# What a Minibinder Needs to Hold MraZ

The target is the transcriptional regulator MraZ from Desulfovibrio.

Target sequence: MQKLFTKSLSRSLDPKGRLMLPAEYRDALIQGDGTGTFWLTCSFDHLVAYLPADWEVFTEQLNRIRFPSRQLSHFKTKIIGLAQDLIPDAQGRVRIPQSLMREAGLQKDVMLVGMHSNFQLWDQNRFDALTFGDISEELAAAGVDIAPLL

Starting binder sequence: SKKEREKPVILQVILFLLMAAFKDGNEEEAEKAVDDILKNNPEVFTEEEKAMLRAAAAGDLKEVLSKLGKIDDPFLQAVLLYIIYMRKAKSQ

Modelled complex:
Amino acid sequence: MQKLFTKSLSRSLDPKGRLMLPAEYRDALIQGDGTGTFWLTCSFDHLVAYLPADWEVFTEQLNRIRFPSRQLSHFKTKIIGLAQDLIPDAQGRVRIPQSLMREAGLQKDVMLVGMHSNFQLWDQNRFDALTFGDISEELAAAGVDIAPLL
Amino acid sequence: SKKEREKPVILQVILFLLMAAFKDGNEEEAEKAVDDILKNNPEVFTEEEKAMLRAAAAGDLKEVLSKLGKIDDPFLQAVLLYIIYMRKAKSQ
């Protein structure tokens, strides 16, 4: 797994819905793709940015699922149908499509999360509220020490 | 190999499909979707890895937990751990 997006930080969208990408992310986009382009789409609680080669693999695999249920087809339609290829402008800004802002509930304050091979964009309040339930007791009962897994 | 470089993305697809199915409460769809992905990518995963992913999709958490620490791929371990977490959180 490539370690391209390793920094996480908060940002504010401007009134036009533009986001200033950190220089490290812009450099990582060029290193990872060569053109500086990325694909942005929705997930359940946030947006995800994929390098073009990874986006191609993702959509190919998703589209090869045969006989999907109506519900799965609706998720595919949103993820693929709302996806946008974006490239930072001369100032390093990208305009977040309004449809994707609505899907992820983005407001003015957002959180960029580096996930090494991709990055995520969260509404800041949603990110701050993110928690994991405590499953350590169940894992311990099964004999699994999760410390090495994290 | 190219298949090894694609494996993390394929796992992200599997994770997405499982999360979608769990959010909608449709576990049968999760099993079918994972089976489709594994059949479409026959040489990306070992037979043990496929069995673990199928067990996770089927909700066989005891099988997954018993073998989780023996998996060599740390990203696959993280995906499986997250699946366990999501199923446990839903069942509580």

All structures and all changes in binding described here are computed predictions; none has been confirmed by measurement.

## Helices 4 and 5 against the target's C-terminal stretch

The first parent is the starting design. The candidate containing p.Leu65Val/p.Tyr85Leu is predicted to bind the target more loosely. In the parent, Leu65 on binder helix 4 touches target Ala142, while Tyr85 on helix 5 covers target Phe132, Gly133 and Ile135. Neither replacement keeps a lasting contact. Both new side chains are smaller, which probably leaves this surface less well covered, but the two swaps can't be separated. The parent stays as it was.

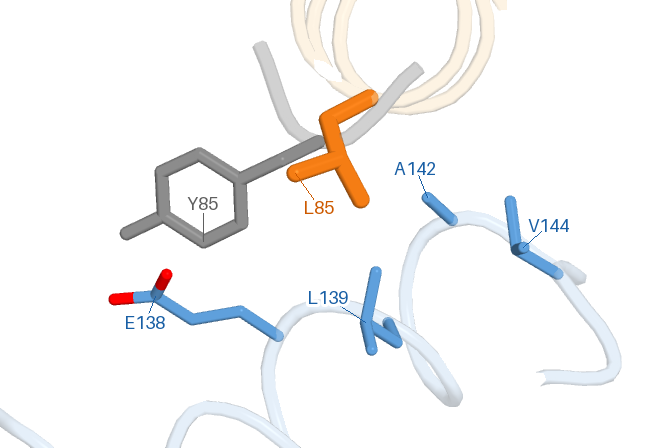
Close-up of p.Tyr85Leu near target residues Glu138, Leu139, Ala142 and Val144, with the old side chain in gray, the new one in orange and the target's residues in blue. These views use one predicted model apiece and draw its polar contacts as dashes; the text goes by what most predictions agree on, which may be fewer bonds.

Predicted summary for p.Asn41Tyr/p.Leu81Ile: a neutral change. Asn41, in a binder loop, hydrogen-bonds to target Gln61; Tyr41 keeps that bond and also lies against the same residue. On helix 5, Leu81 meets target Leu139, and Ile81 adds Phe132. Elsewhere, binder Glu29 loses its hydrogen bond to target Ser69 and its contact with Leu72, which may offset the gains. Neither swap is carried forward.

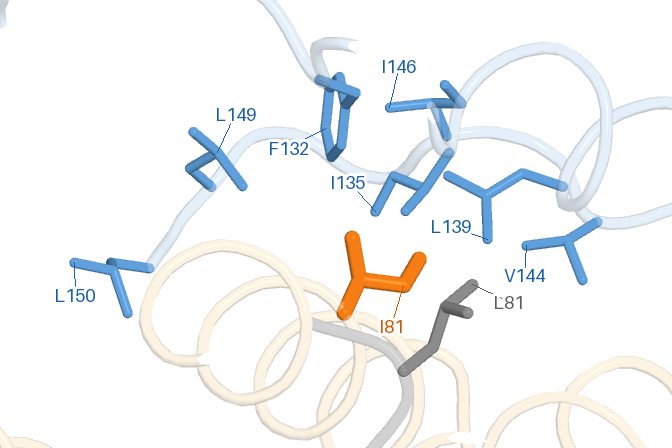
Close-up of p.Leu81Ile with target residues Phe132, Ile135, Leu139, Val144, Ile146, Leu149 and Leu150.

After p.Gln77Lys/p.Leu81Ile, the binder is expected to show a gain in affinity over the parent. Both positions are on helix 5. Gln77 has no lasting target contact, whereas Lys77 lies along target Leu149. Ile81 gives up Leu139 for Ile146 and Leu149. More hydrophobic contact at this end of the target may be what helps. Because p.Leu81Ile also appears in the neutral candidate before this one, alongside a different swap, its own share is unclear. Both swaps join the parent.

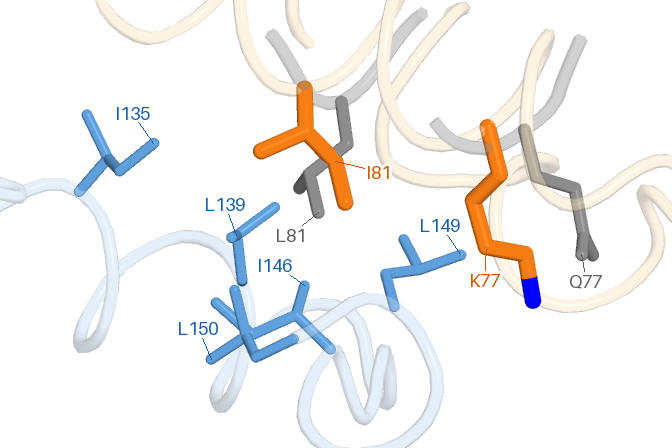
Close-up of p.Leu81Ile and p.Gln77Lys with target residues Ile135, Leu139, Ile146, Leu149 and Leu150.

## Helix 1 beside Gln61, helix 2 beside Ile65 to Leu72

The candidate containing p.Ile10Leu/p.Ala33Ser is predicted to bind the target much more loosely. In the parent, Ile10 on helix 1 rests against target Gln61, and Ala33 on helix 2 only grazes target Ile65 and Phe67. The model doesn't place this candidate reliably on the target, so its new contacts can't be read, and nothing here shows which swap does the harm. The parent is unchanged.

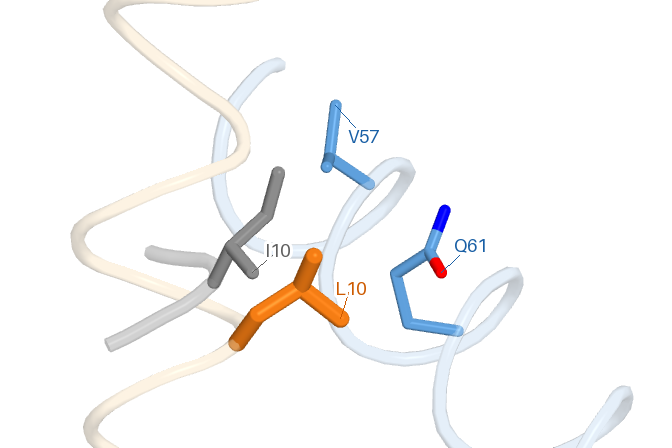
Close-up of p.Ile10Leu with target residues Val57 and Gln61.

Predicted summary for p.Ala33Met/p.Asp36Gln: a large improvement. Both swaps are on helix 2. Where Ala33 only grazes the target, Met33 reaches Phe67, Pro68 and Leu72. Asp36 has no lasting contact, but Gln36 lies against target Ile65 and Arg66, and its side chain hydrogen-bonds to the backbone of Arg66. Methionine's larger hydrophobic side chain probably suits this greasy patch, though the swaps arrive together and the credit can't be divided. Both are carried forward.

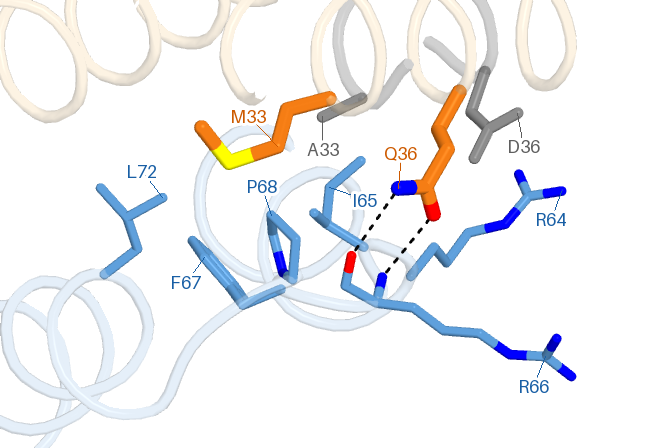
Close-up of p.Ala33Met and p.Asp36Gln with target residues Arg64, Ile65, Arg66, Phe67, Pro68 and Leu72.

## Helix 1 from Phe44 to Asp54

After p.Phe16Val/p.Glu29Gly, the binder is expected to show a gain in affinity over the parent. On helix 1, Phe16 touches target Phe44, Leu62, Phe75 and Ile79; Val16 keeps Phe44, adds Phe58 and loses the rest. On helix 2, Glu29 lies against target Pro68, which Gly29 only grazes. Nearby, binder Leu17 picks up Leu62. On balance these contacts don't explain the gain, and neither swap can be credited alone. Both join the parent.

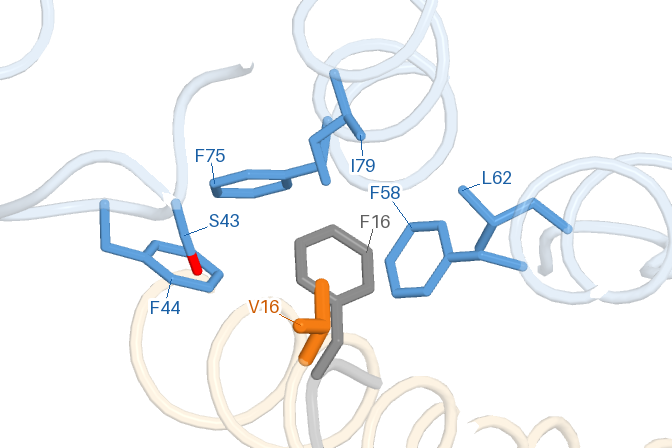
Close-up of p.Phe16Val with target residues Ser43, Phe44, Phe58, Leu62, Phe75 and Ile79.

The candidate containing p.Ile10Val/p.Gln12Asp is predicted to bind the target with unchanged tightness. Both residues are on helix 1. Ile10 rests against target Gln61, and the smaller Val10 just reaches it. Gln12 hydrogen-bonds to target Asn118; Asp12 bonds to Tyr50 instead and lies against it. One polar partnership replacing another may explain the even result. The parent keeps Ile10 and Gln12.

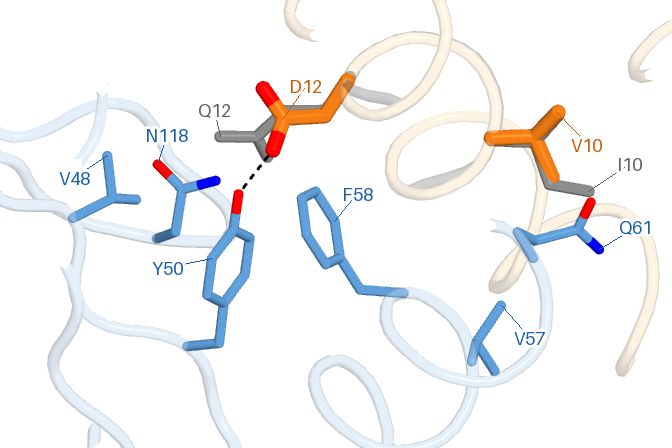
Close-up of p.Gln12Asp and p.Ile10Val with target residues Val48, Tyr50, Val57, Phe58, Gln61 and Asn118.

Predicted summary for p.Val9Arg/p.Ile84Leu: a setback. Val9 on helix 1 touches target Asp54, Val57 and Phe58. Arg9 forms a salt bridge with Asp54 and adds Ala53, but loses Phe58. On helix 5, Ile84 grazes target Ile135 and Leu84 grazes Leu139. The charged arginine probably can't replace valine's hydrophobic contact with Phe58, though contacts made by helix 5 residues Tyr85 and Lys88 also thin out. The parent stays.

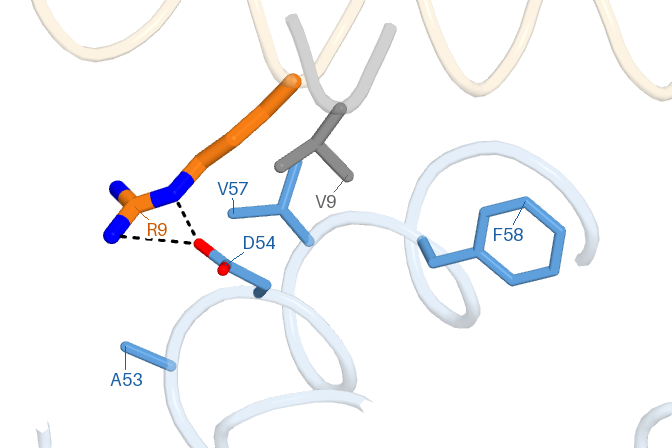
Close-up of p.Val9Arg with target residues Ala53, Asp54, Val57 and Phe58.

## Charged and polar positions around the rim

After p.Lys32Glu/p.Ile84Lys, the binder is expected to show parity in affinity with the parent. Lys32 on helix 2 has no lasting contact, and Glu32 merely grazes target Arg66 and Pro68. On helix 5, Ile84 grazes target Ile135, while Lys84 forms a salt bridge with Glu138. That pairing of opposite charges may be cancelled by losses elsewhere, among them binder Leu68 against target Val144 and Tyr85 against Phe132. Neither swap is kept.

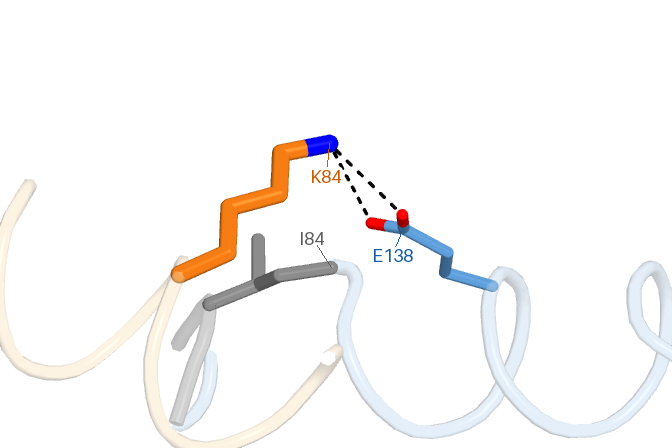
Close-up of p.Ile84Lys with target residue Glu138.

The candidate containing p.Ile10Val/p.Glu27Gln is predicted to bind the target with unchanged tightness. On helix 1, Val10 lies against target Gln61 just as Ile10 does. On helix 2, residue 27 has no lasting target contact as glutamate or as glutamine. Valine and isoleucine are both hydrophobic and close in size, which fits the lack of change. The parent is retained.

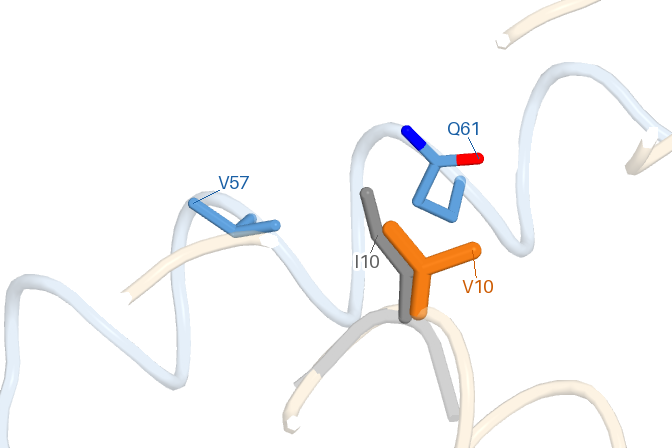
Close-up of p.Ile10Val with target residues Val57 and Gln61.

Predicted summary for p.Glu6Lys/p.Ala78Phe: a neutral change. Glu6 on helix 1 lies against target Val57, and so does Lys6, despite the reversed charge. On helix 5, Ala78 grazes target Leu149, but Phe78 finds no lasting contact, and its neighbour Ile81 loses Leu149 as well. Val57 is uncharged, so it probably has little preference between the two side chains at position 6. The parent keeps Glu6 and Ala78.

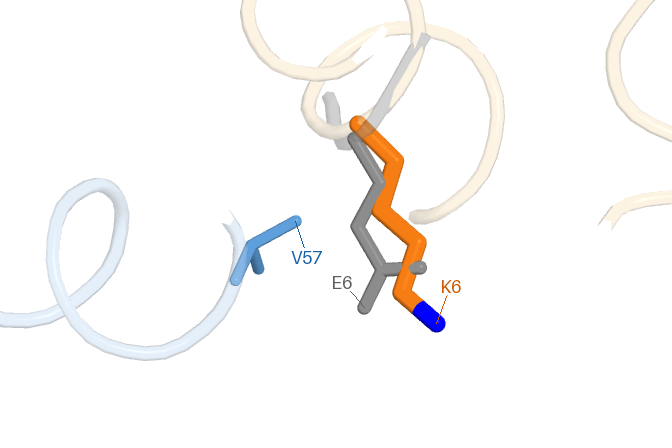
Close-up of p.Glu6Lys with target residue Val57.

After p.Asp24Glu/p.Phe75Ile, the binder is expected to show parity in affinity with the parent. Asp24, on helix 1, grazes target Ser69, Gln71 and Leu72. The longer Glu24 hydrogen-bonds to Ser69 and rests against Leu72. On helix 5, Phe75 and Ile75 both touch target Met1, so an aromatic ring seems unnecessary there. The firmer contacts at position 24 bring no predicted benefit, and the contacts don't say why. Neither swap is adopted.

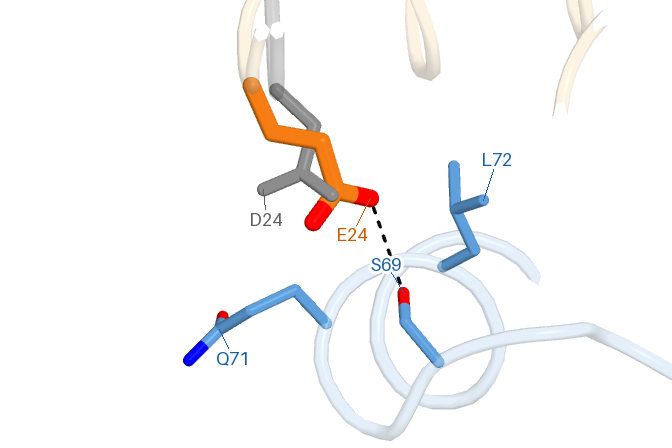
Close-up of p.Asp24Glu with target residues Ser69, Gln71 and Leu72.

The candidate containing p.Gln12Arg/p.Lys88Arg is predicted to bind the target with unchanged tightness. On helix 1, Gln12 hydrogen-bonds to target Asn118, whereas Arg12 lies against Tyr50. On helix 5, Lys88 touches target Ile135 and forms a salt bridge with Glu138, and Arg88 does both. The shared positive charge probably makes the two interchangeable there. The parent remains.

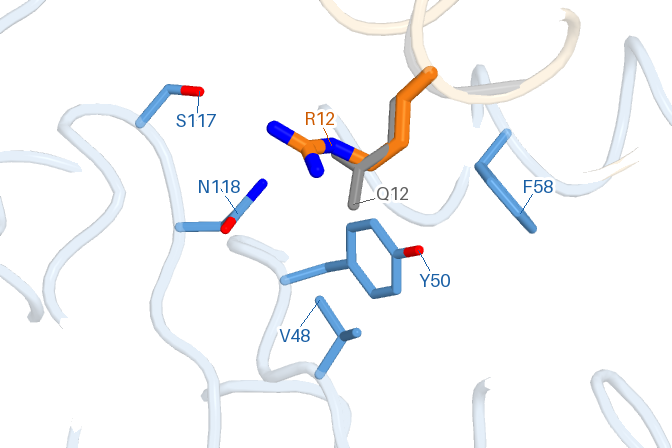
Close-up of p.Gln12Arg with target residues Val48, Tyr50, Phe58, Ser117 and Asn118.

## Helices 1 and 2 between Asp54 and Arg66

Predicted summary for p.Gln36Trp/p.Ile84Pro: a setback. On helix 2, Gln36 touches target Ile65 and Arg66 and bonds to the backbone of Arg66. Trp36 touches both and Arg64 too, with its side chain now bonding to the backbone of Arg64. On helix 5, Ile84's light touch on Ile135 disappears with Pro84. Binder Asn40 also loses Arg64, perhaps displaced by the bulky tryptophan, but either swap could be responsible. The parent stays.

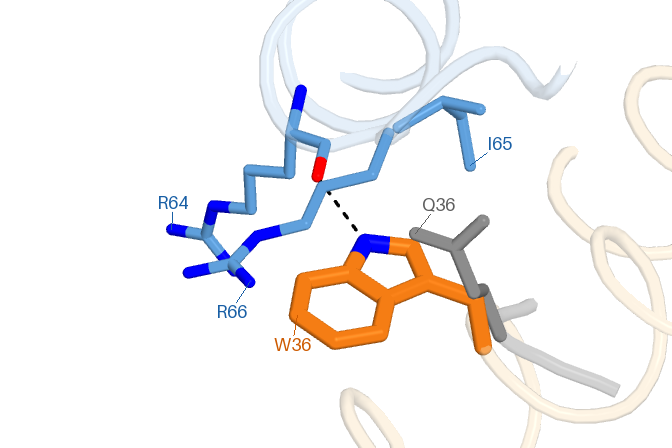
Close-up of p.Gln36Trp with target residues Arg64, Ile65 and Arg66.

After p.Gln12Asn/p.Asn40Phe, the binder is expected to show parity in affinity with the parent. Asn12 on helix 1 trades the hydrogen bond to target Asn118 for one to Tyr50. On helix 2, Asn40 rests against target Arg64, and Phe40 adds Ile65. The extra hydrophobic contact goes with no predicted gain, and the contacts don't show why. Neither swap is carried forward.

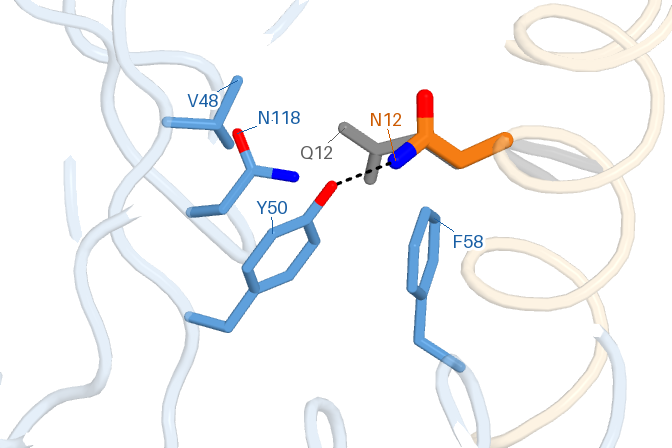
Close-up of p.Gln12Asn with target residues Val48, Tyr50, Phe58 and Asn118.

The candidate containing p.Val9Tyr/p.Lys23His is predicted to bind the target much more loosely. Both positions are on helix 1. Tyr9 gains a hydrogen bond to target Asp54 and keeps Val57, but loses Phe58. His23 settles against target Phe44, which Lys23 only grazes, while binder Val16 loses that same residue. As with arginine at position 9, the missing contact with Phe58 may matter, though p.Lys23His can't be ruled out. The parent is unchanged.

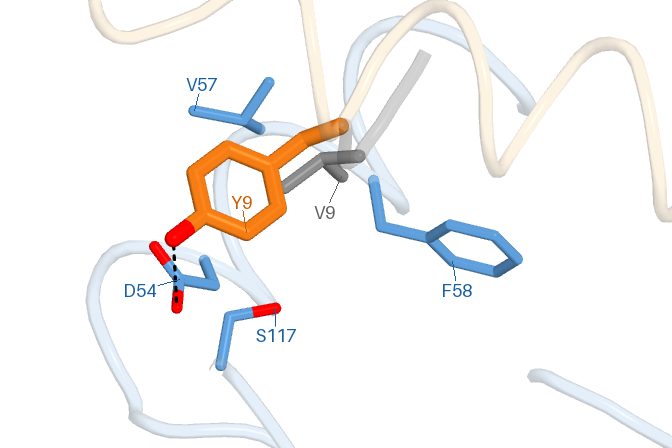
Close-up of p.Val9Tyr with target residues Asp54, Val57, Phe58 and Ser117.

Predicted summary for p.Arg5Tyr/p.Gln36Arg: a large setback. In the parent, Arg5 on helix 1 forms a salt bridge with target Asp54, and Gln36 on helix 2 lies against Ile65 and Arg66. The candidate's placement on the target is too uncertain for its contacts to be read. Tyrosine lacks the positive charge that pairs with Asp54, which may contribute, but the two swaps aren't separated. The parent keeps Arg5 and Gln36.

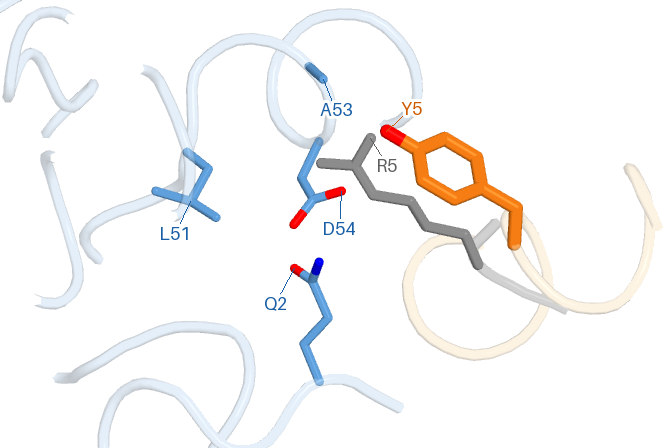
Close-up of p.Arg5Tyr, with the candidate laid onto the parent's pose, near target residues Gln2, Leu51, Ala53 and Asp54.

## The whole interface

The overall best is the parent that came from p.Phe16Val/p.Glu29Gly. It also carries p.Gln77Lys, p.Leu81Ile, p.Ala33Met and p.Asp36Gln, and is predicted to bind far more tightly than the starting design.

Final binder sequence: SKKEREKPVILQVILVLLMAAFKDGNEEGAEKMVDQILKNNPEVFTEEEKAMLRAAAAGDLKEVLSKLGKIDDPFLKAVLIYIIYMRKAKSQ

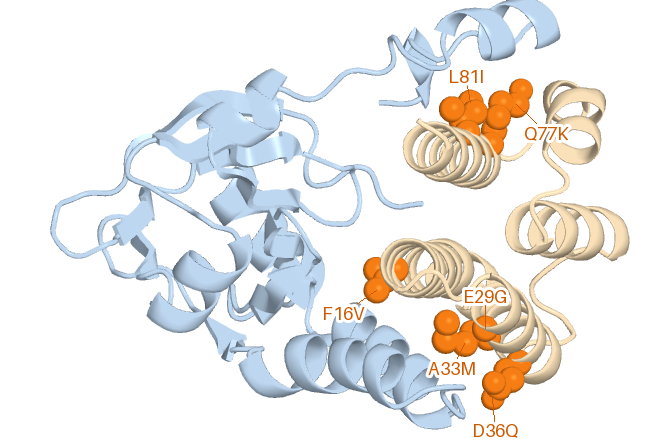
The whole final complex, with the target in pale blue, the binder in pale orange and the side chains that differ from the start as orange spheres.

## What this target wants from a binder

The predictions favor a mostly hydrophobic surface with polar and charged groups at chosen points. On helix 1, position 9 is best served by a small hydrophobic residue: valine reaches Phe58, and both the arginine and tyrosine candidates lose that contact and rank lower. Valine at 16 belongs to the best design, though its benefit is not isolated from glycine at 29. Position 10 accepts isoleucine or valine; leucine appears only in a poor candidate that also changes position 33. Arg5 is worth keeping for its salt bridge with Asp54, although its replacement was tried only alongside another swap.

On helix 2, the favored pair is methionine at 33, against Phe67, Pro68 and Leu72, and glutamine at 36, beside Ile65 and Arg66. Tryptophan and arginine at 36 both appear in weaker candidates, each with a second swap that could share the blame.

On helix 5, isoleucine at 81 and lysine at 77 cover the hydrophobic end of the target, a helpful pair whose members are not separated. Tyr85 is better kept than cut to leucine, with the caution that Leu65 changed too. A positive charge at 88 suits Glu138, as lysine or arginine.

Position 12 is forgiving: glutamine, aspartate, arginine and asparagine all come out level. The main things to avoid are trading hydrophobic contact with Phe58 for a polar or charged group, and assuming that an added contact means tighter binding. Several candidates here gain a hydrogen bond or a salt bridge with no predicted benefit.